# Side-chain chemistry of a minibinder against flagellar protein FlgN

The site on FlgN, a flagellar protein from Eubacteriales, is a long helical surface on which leucines, valines and a methionine lie among glutamates, lysines and arginines. A binder must cover nonpolar surface while accommodating the charges beside it. Here a 63-residue minibinder with two helices is varied against that site. All structures and binding outcomes are computed predictions, and none comes from an assay.

Target sequence: MDDMENLLRFFTELRQELDHLTRLQQQKIEAVRAHDLEVLNGCMKQEQAVSLALRGLEQKREKLLEALGLSGVPLLELDRHCPPKYRGEVAQATDKVRKQYALLRSAQEAARTVVEKDLRAVNQELERRGLRSESDDSYQTPSSSPLRGMGADFRA

Starting binder: MSKKTLAEYARYLKSLIMFFALFDELLDELFGDDDKKKSKKKEEDVEKQIQNILEFIEFFLKN

A model of the two together, with the target as the first chain:
């Protein structure tokens, strides 16, 4: 089997995993906004599965580059170091991965922003309640603060 | 799905922040600077920490 064909297949598999991870970020955002912790946890379990797949791909990359005499060459710069007849295909493959990685980073930042915003709002509310003992969190005087009770299901 | 207290939700969100950061380290090792990327022990530590966070979250959701 041709080592260059294996390298191109590696890039395809890598792009596919990055695409899956990108879609998981959007699903996590929707789950956080819906306060659906079970769906969110499921998304993160899928992310861990993707992380294991990416580790396997990194090991494949190391072996492929060693076989090609390109050990230590950065993944997204491989086209510069390939034989001339493969540079076009490898450049196209690295470009697709670079684009997908940029989409992933953007999606991750969006998901992080949603979680951090919720955490800030929740911490702000907890700080308000922290001026009262934890026992006050159980509604000592409903008529004075009825809309802030625990029955609000994490509503902001 | 069961309702969660505000404090429990805050702890869950904090775990998510840690999870994002650990996953970022994994991706940076895959694509990042060669100087940062060379430690296989570091990669295994990140993956183990991700698993530990997920196990903690599952335990927490049961309670």
């Amino acid at each position: 089997m041709d080592d260059m064909e294996n390298l191109l297949r590696f890039f395809t598999e890598l792009r596919q995993e990055l695409d899956h991870l990108t879609r998981l970020q959007q699903q996590k955002i929707e789950a956080v906004r819906a306060h659906d912790l079970e769906v969110l946890n499921g998304c993160m379990k899928q992310e861990q599965a993707v992380s294991l797949a990416l580790r396997g791909l990194e090991q494949k990359r190391e072996k492929l580059l060693e076989a090609l005499g390109l050990s230590g060459v950065p993944l997204l710069e491989l086209d510069r170091h390939c034989p001339p007849k493969y540079r076009g295909e490898v450049a196209q493959a690295t470009d697709k991965v670079r684009k997908q990685y940029a989409l992933l980073r953007s999606a991750q930042e969006a998901a992080r922003t949603v979680v951090e915003k919720d955490l800030r709002a929740v911490n702000q509310e907890l700080e308000r309640r922290g001026l009262r003992s934890e026992s006050d969190d159980s509604y000592q005087t409903p008529s004075s603060s009825p809309l802030r009770g625990m029955g609000a299901d994490f509503r902001a | 799905m069961s309702k969660k207290t505000l404090a429990e939700y805050a702890r869950y969100l904090k775990s998510l922040i840690m999870f994002f950061a650990l996953f970022d380290e994994l991706l940076d090792e895959l694509f990042g600077d060669d100087d940062k990327k060379k430690s296989k022990k570091k990669e295994e530590d990140v993956e183990k920490q991700i698993q530990n966070i997920l196990e903690f979250i599952e335990f927490f959701l049961k309670n």

Each mutant is compared with the template, the best design up to that point. Residues given by three-letter code belong to the target unless marked as the binder's, and all substitutions are in the binder.

## 1. Leucine 30 to isoleucine and phenylalanine 31 to glutamate

Near the end of the first helix, binder Leu30 touches Leu54 and Glu58, while binder Phe31 sits among Leu14, Leu18, Leu75, Leu76, Val97 and Tyr101. Scored against the target, the mutant shows a large loss in predicted affinity. No reliable bound arrangement emerges. A carboxylate in a nonpolar pocket is the likely cause, although the two substitutions are not separated.

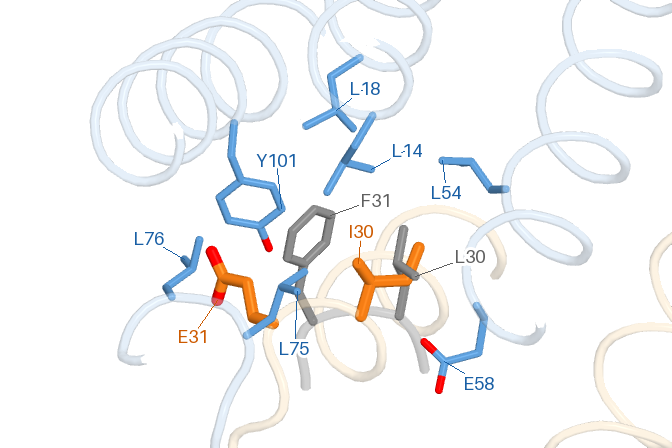
Leucine 30 to isoleucine and phenylalanine 31 to glutamate, with old side chains gray, new ones orange, and target residues including Leu14, Leu54 and Tyr101 blue. Each close-up shows one of several predicted models, with close polar atoms joined by dashes; a bond that most other predictions lack is treated as absent in the text.

## 2. Tyrosine 9 to glutamine and glutamine 51 to glutamate

Binder Tyr9, early in the first helix, contacts His35, Leu37, Val122 and Phe154 and hydrogen-bonds to Asp118. On the second helix, binder Gln51 grazes Gln48. Calculations indicate that the pair is neutral toward complex formation. The new glutamine only brushes Val122, and the glutamate stays marginal. Packing gained elsewhere, including binder Ile17 against Leu119, may offset the missing ring.

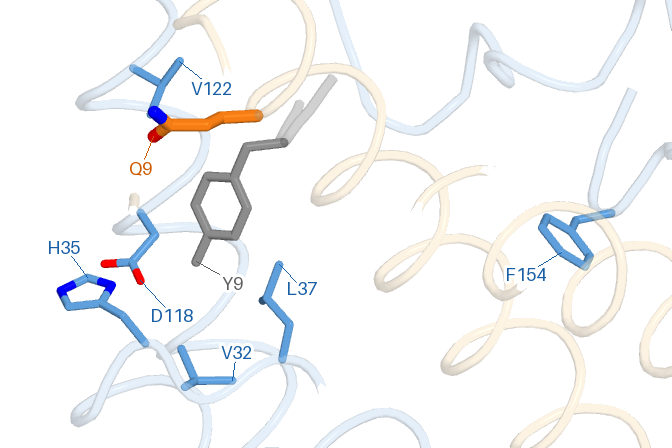
Tyrosine 9 to glutamine, with His35, Leu37, Asp118 and Val122.

## 3. Phenylalanine 23 to tyrosine

Binder Phe23 lies in the first helix against Leu21, Glu47 and Ser51. The mutant's predicted binding is judged equivalent to the template's. Tyrosine keeps Leu21 and Glu47, but the binder shifts, gaining contacts and losing others, including a salt bridge to Lys45. These changes apparently balance.

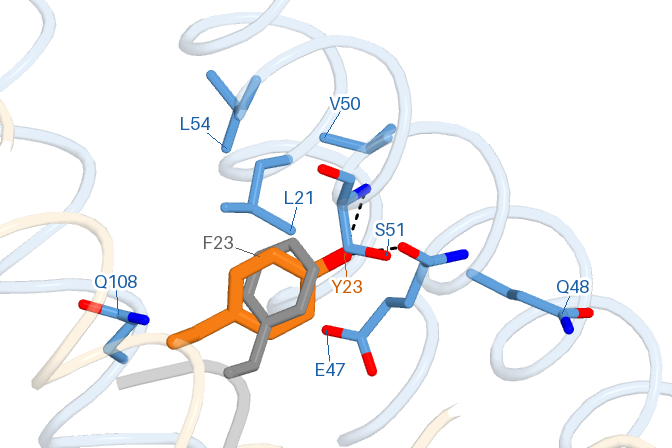
Phenylalanine 23 to tyrosine, with Leu21, Glu47 and Ser51.

## 4. Lysine 3 to arginine

Near the amino terminus, binder Lys3 touches Asp153. With arginine there, computed affinity matches that of the template. The side chain now rests against Arg129, an exchange of partners that seems to matter little at this edge of the interface.

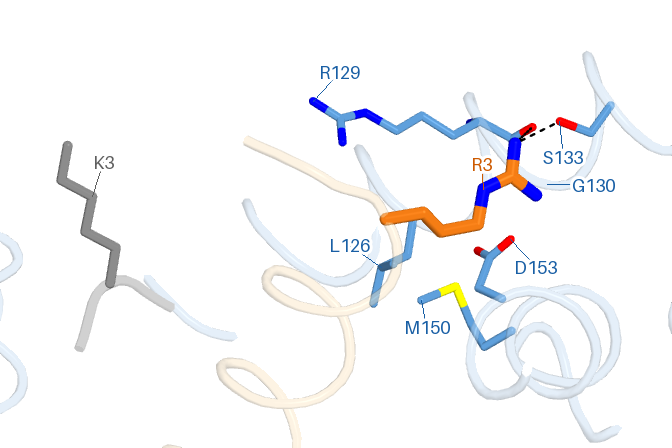
Lysine 3 to arginine near Arg129 and Asp153, with the old binder superposed on the new pose.

## 5. Phenylalanine 31 to leucine

Binder Phe31 occupies the nonpolar pocket that includes Leu14, Leu75 and Tyr101. Evaluated against the target, the leucine mutant shows a predicted gain in affinity and becomes the template. Leucine retains only Tyr101, while binder Leu30 moves from Leu54 to Arg55 and binder Ile57 reaches Met44. A smaller side chain that remains nonpolar may seat the helix more easily, but the contacts alone do not explain the gain.

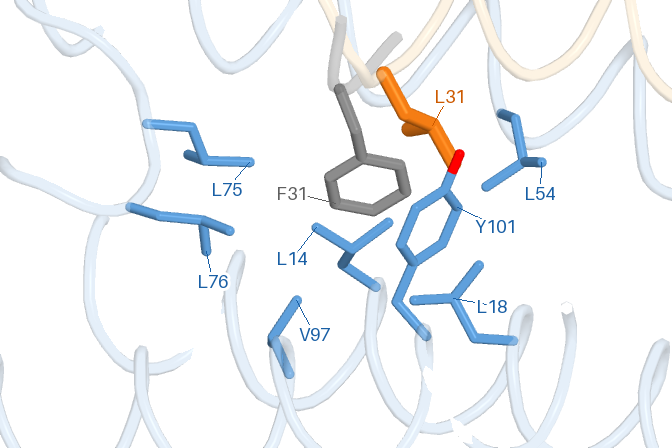
Phenylalanine 31 to leucine, with Leu14, Leu75, Val97 and Tyr101.

## 6. Glycine 32 to phenylalanine

Binder Gly32, at the end of the first helix, has no lasting contact with the target. Calculations indicate that phenylalanine favors complex formation, and it is carried forward. The ring meets Leu76 and Tyr101, and the backbone of binder Leu31 gains a hydrogen bond to Arg61. The benefit probably comes from added nonpolar burial, and replacing flexible glycine may also steady the helix.

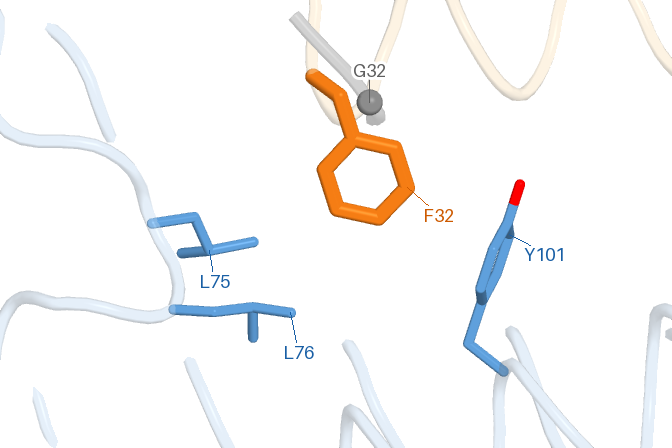
Glycine 32 to phenylalanine, with Leu75, Leu76 and Tyr101.

## 7. Isoleucine 17 to lysine

Midway along the first helix, binder Ile17 rests on Val115 and Glu116. The mutant's modelled binding is judged worse than the template's. Lysine touches Glu116 without forming a salt bridge, and both this position and binder Leu13 lose Val115. Covering that valine appears to be worth more than placing a positive charge near the glutamate.

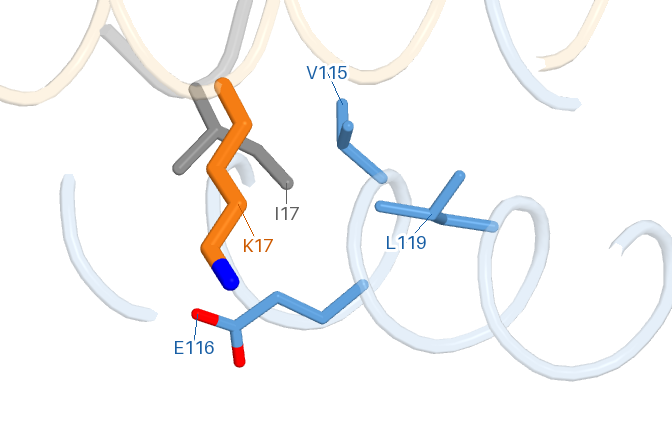
Isoleucine 17 to lysine, with Val115, Glu116 and Leu119.

## 8. Serine 15 to valine and leucine 30 to isoleucine

In the first helix, binder Ser15 makes no persistent contact, and binder Leu30 leans on Arg55. With both substitutions, predicted affinity increases, and this mutant becomes the template. The binder repositions, with valine on Met44 and isoleucine against Leu14, Leu54 and Glu58, and hydrogen bonds form to Arg129 and the Val32 backbone. Either side chain could contribute through nonpolar packing. The tolerance of isoleucine here also points to glutamate as the liability in mutant 1.

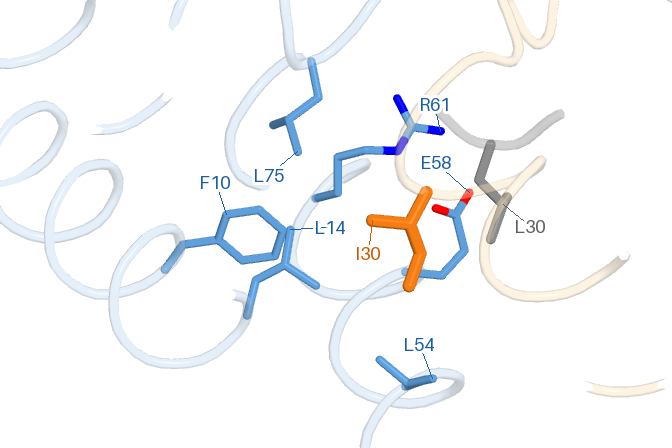
Leucine 30 to isoleucine near Leu14, Leu54 and Glu58, with the old binder superposed on the new pose.

## 9. Glutamate 29 to leucine

Binder Glu29, late in the first helix, only skims Glu58 and Arg61. Scored against the target, the mutant shows no appreciable change in predicted affinity. Leucine is equally peripheral, so it presumably buries little surface.

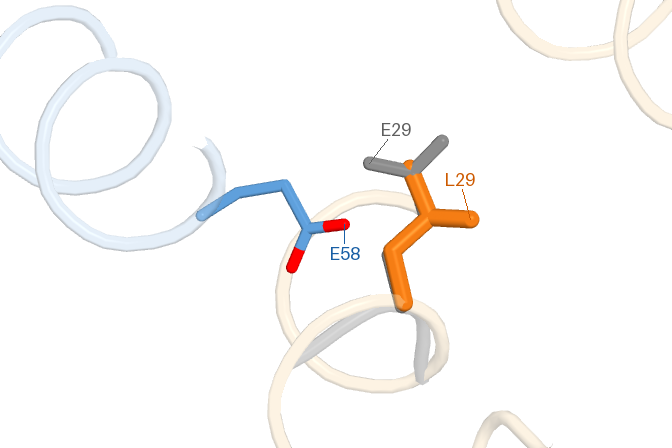
Glutamate 29 to leucine, with Glu58.

## 10. Tyrosine 9 to methionine

Binder Tyr9 now hydrogen-bonds to His35, Asp118 and the Val32 backbone, and also contacts Leu37 and Val122. The calculations find methionine neutral toward complex formation. It settles among Val32, His35, Leu37 and Leu40 without those bonds. Together with the glutamine mutant, this suggests that the bonds add little net stability, perhaps because they only replace bonds to water.

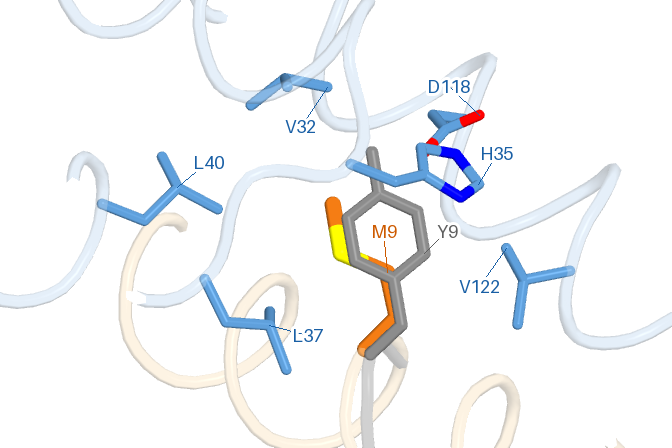
Tyrosine 9 to methionine, with Val32, His35, Leu37, Leu40 and Asp118.

## 11. Leucine 6 to isoleucine and leucine 54 to valine

Binder Leu6, in the first helix, contacts Val122, Glu125 and Leu126, and binder Leu54, in the second, contacts Arg55. Against the template, predicted binding is judged worse. Isoleucine trades Glu125 for Arg129, valine scarcely reaches Gln48, and binder Gln51 loses its hydrogen bond to Arg55. Reduced contact around Arg55 is a plausible cause, although neither substitution is tested alone.

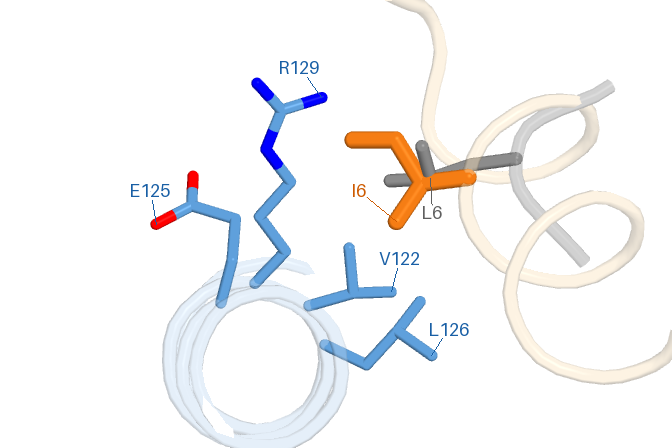
Leucine 6 to isoleucine, with Val122, Glu125, Leu126 and Arg129.

## 12. Phenylalanine 20 to methionine

Binder Phe20, central in the first helix, covers Ala111, Arg112 and Val115. With methionine, computed affinity decreases relative to the template. The Ala111 contact disappears, and the binder shifts, giving up its hydrogen bonds to Arg129 and Val32. A broad, rigid ring probably holds this patch better than a flexible chain.

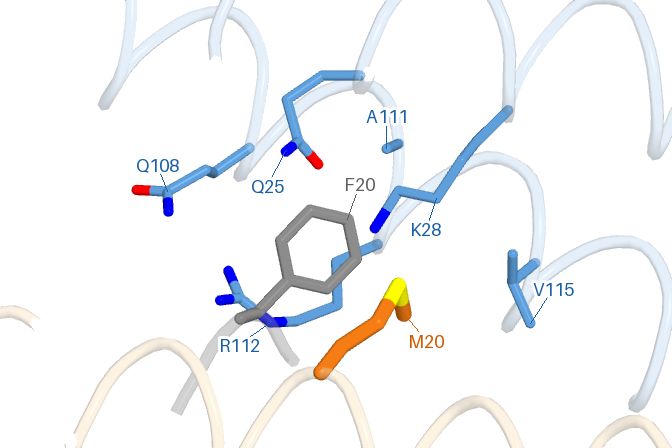
Phenylalanine 20 to methionine, with Ala111, Arg112 and Val115.

## 13. Lysine 3 to phenylalanine

In the current template, binder Lys3 lies against Arg129. Assessed against the target, the mutant shows essentially unchanged predicted affinity. The ring keeps Arg129 and adds Leu126, but this position may be too exposed for extra packing to matter.

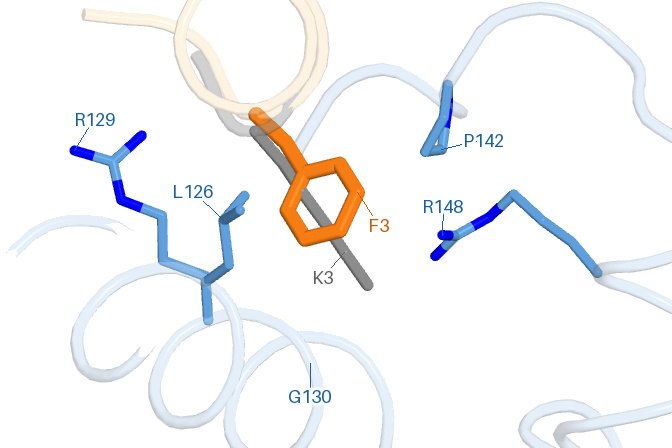
Lysine 3 to phenylalanine, with Leu126 and Arg129.

## 14. Phenylalanine 19 to tryptophan and aspartate 34 to tyrosine

Binder Phe19, in the first helix, fits against Met44, Glu47 and Gln48, while binder Asp34, in the connecting loop, grazes Gly72. Calculations indicate that the pair strongly disfavors complex formation. Tryptophan keeps Met44 and hydrogen-bonds to Glu47 but loses Gln48, and tyrosine meets Pro74. The binder moves, breaking its hydrogen bonds to Arg129 and Val32. Added bulk at either position may displace the helix.

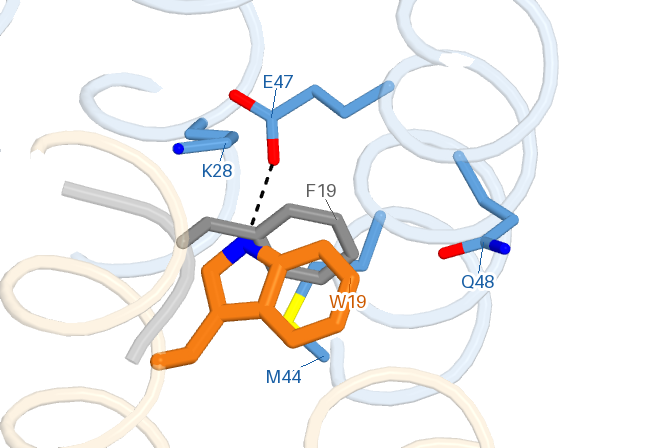
Phenylalanine 19 to tryptophan, with Met44, Glu47 and Gln48.

## 15. Aspartate 35 to lysine

In the loop, binder Asp35 forms a salt bridge with Arg61 but lies near the like charges of Glu58 and Glu62. The mutant's modelled binding is judged comparable to the template's. Lysine reverses the arrangement, pairing with both glutamates while approaching Arg61. On this mixed patch, either charge probably brings offsetting attraction and repulsion.

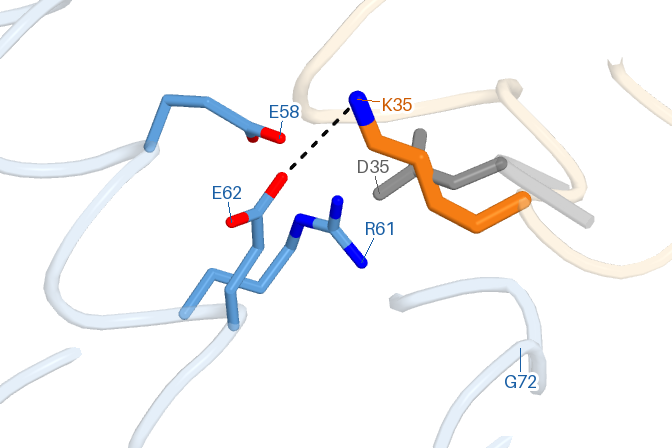
Aspartate 35 to lysine, with Glu58, Arg61 and Glu62.

## 16. Isoleucine 17 to leucine and glutamate 29 to glycine

Binder Ile17 contacts Val115 and Glu116, and binder Glu29 hardly engages Glu58 and Arg61. With both replaced, expected affinity is level with the template's. Leucine preserves both contacts, and glycine remains marginal. Unlike lysine, leucine keeps nonpolar surface on Val115, which may explain why it is tolerated.

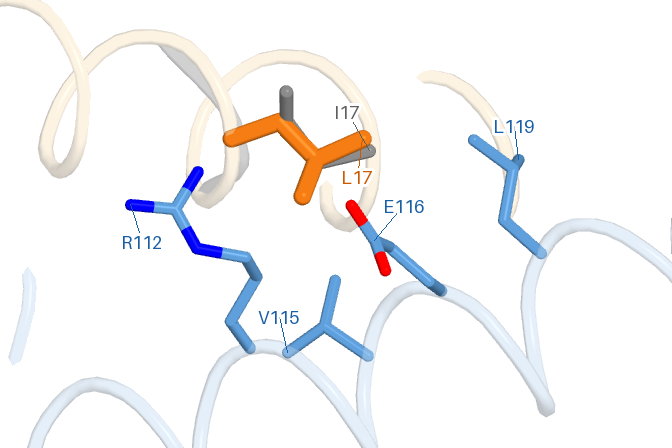
Isoleucine 17 to leucine, with Val115 and Glu116.

## 17. Leucine 6 to threonine

Binder Leu6 lies across Val122, Glu125 and Leu126. Scored against the target, the mutant shows no clear change in predicted affinity. Threonine retains Val122 and Leu126, which apparently suffices. This tolerance of a small, branched residue suggests, without proving, that the loss in mutant 11 arises at binder position 54.

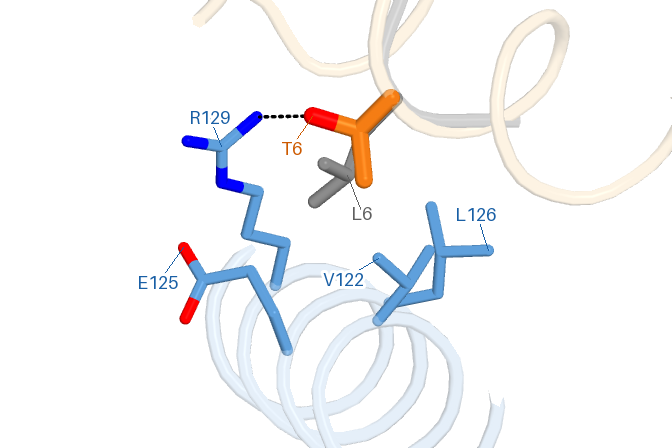
Leucine 6 to threonine, with Val122, Glu125 and Leu126.

## The final design and what FlgN asks of a binder

The best design is mutant 8, which carries serine 15 to valine, leucine 30 to isoleucine, phenylalanine 31 to leucine and glycine 32 to phenylalanine. Its predicted binding is far better than that of the starting design, and its interface is modelled with confidence.

Final binder: MSKKTLAEYARYLKVLIMFFALFDELLDEILFDDDKKKSKKKEEDVEKQIQNILEFIEFFLKN

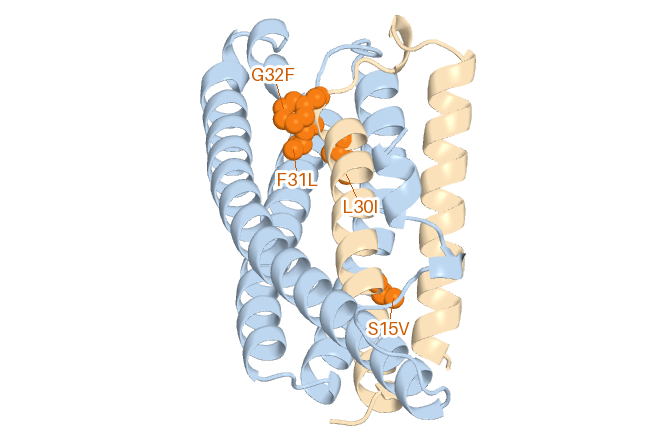
The final complex, with the target pale blue, the binder pale orange and side chains that differ from the start as orange spheres.

The predictions favor a continuous nonpolar face on the binder's first helix. At its center, they favor phenylalanine at position 20 over Ala111, Arg112 and Val115, isoleucine or leucine at 17 on Val115, and retention of phenylalanine at 19 beside Met44. Position 23 accepts phenylalanine or tyrosine. At the helix end, leucine at 31 and phenylalanine at 32 each improve predicted binding beside Tyr101, while valine at 15 and isoleucine at 30 are supported as a pair. The second helix adds contacts around Arg55, where keeping leucine at binder position 54 appears preferable.

Binder positions 3, 6, 9, 29 and 35 accept varied chemistry with little predicted effect. The predictions disfavor lysine at 17 and methionine at 20. On the less direct evidence of double mutants, they also argue against glutamate at 31, a shorter side chain at 54, and enlarging positions 19 and 34 together.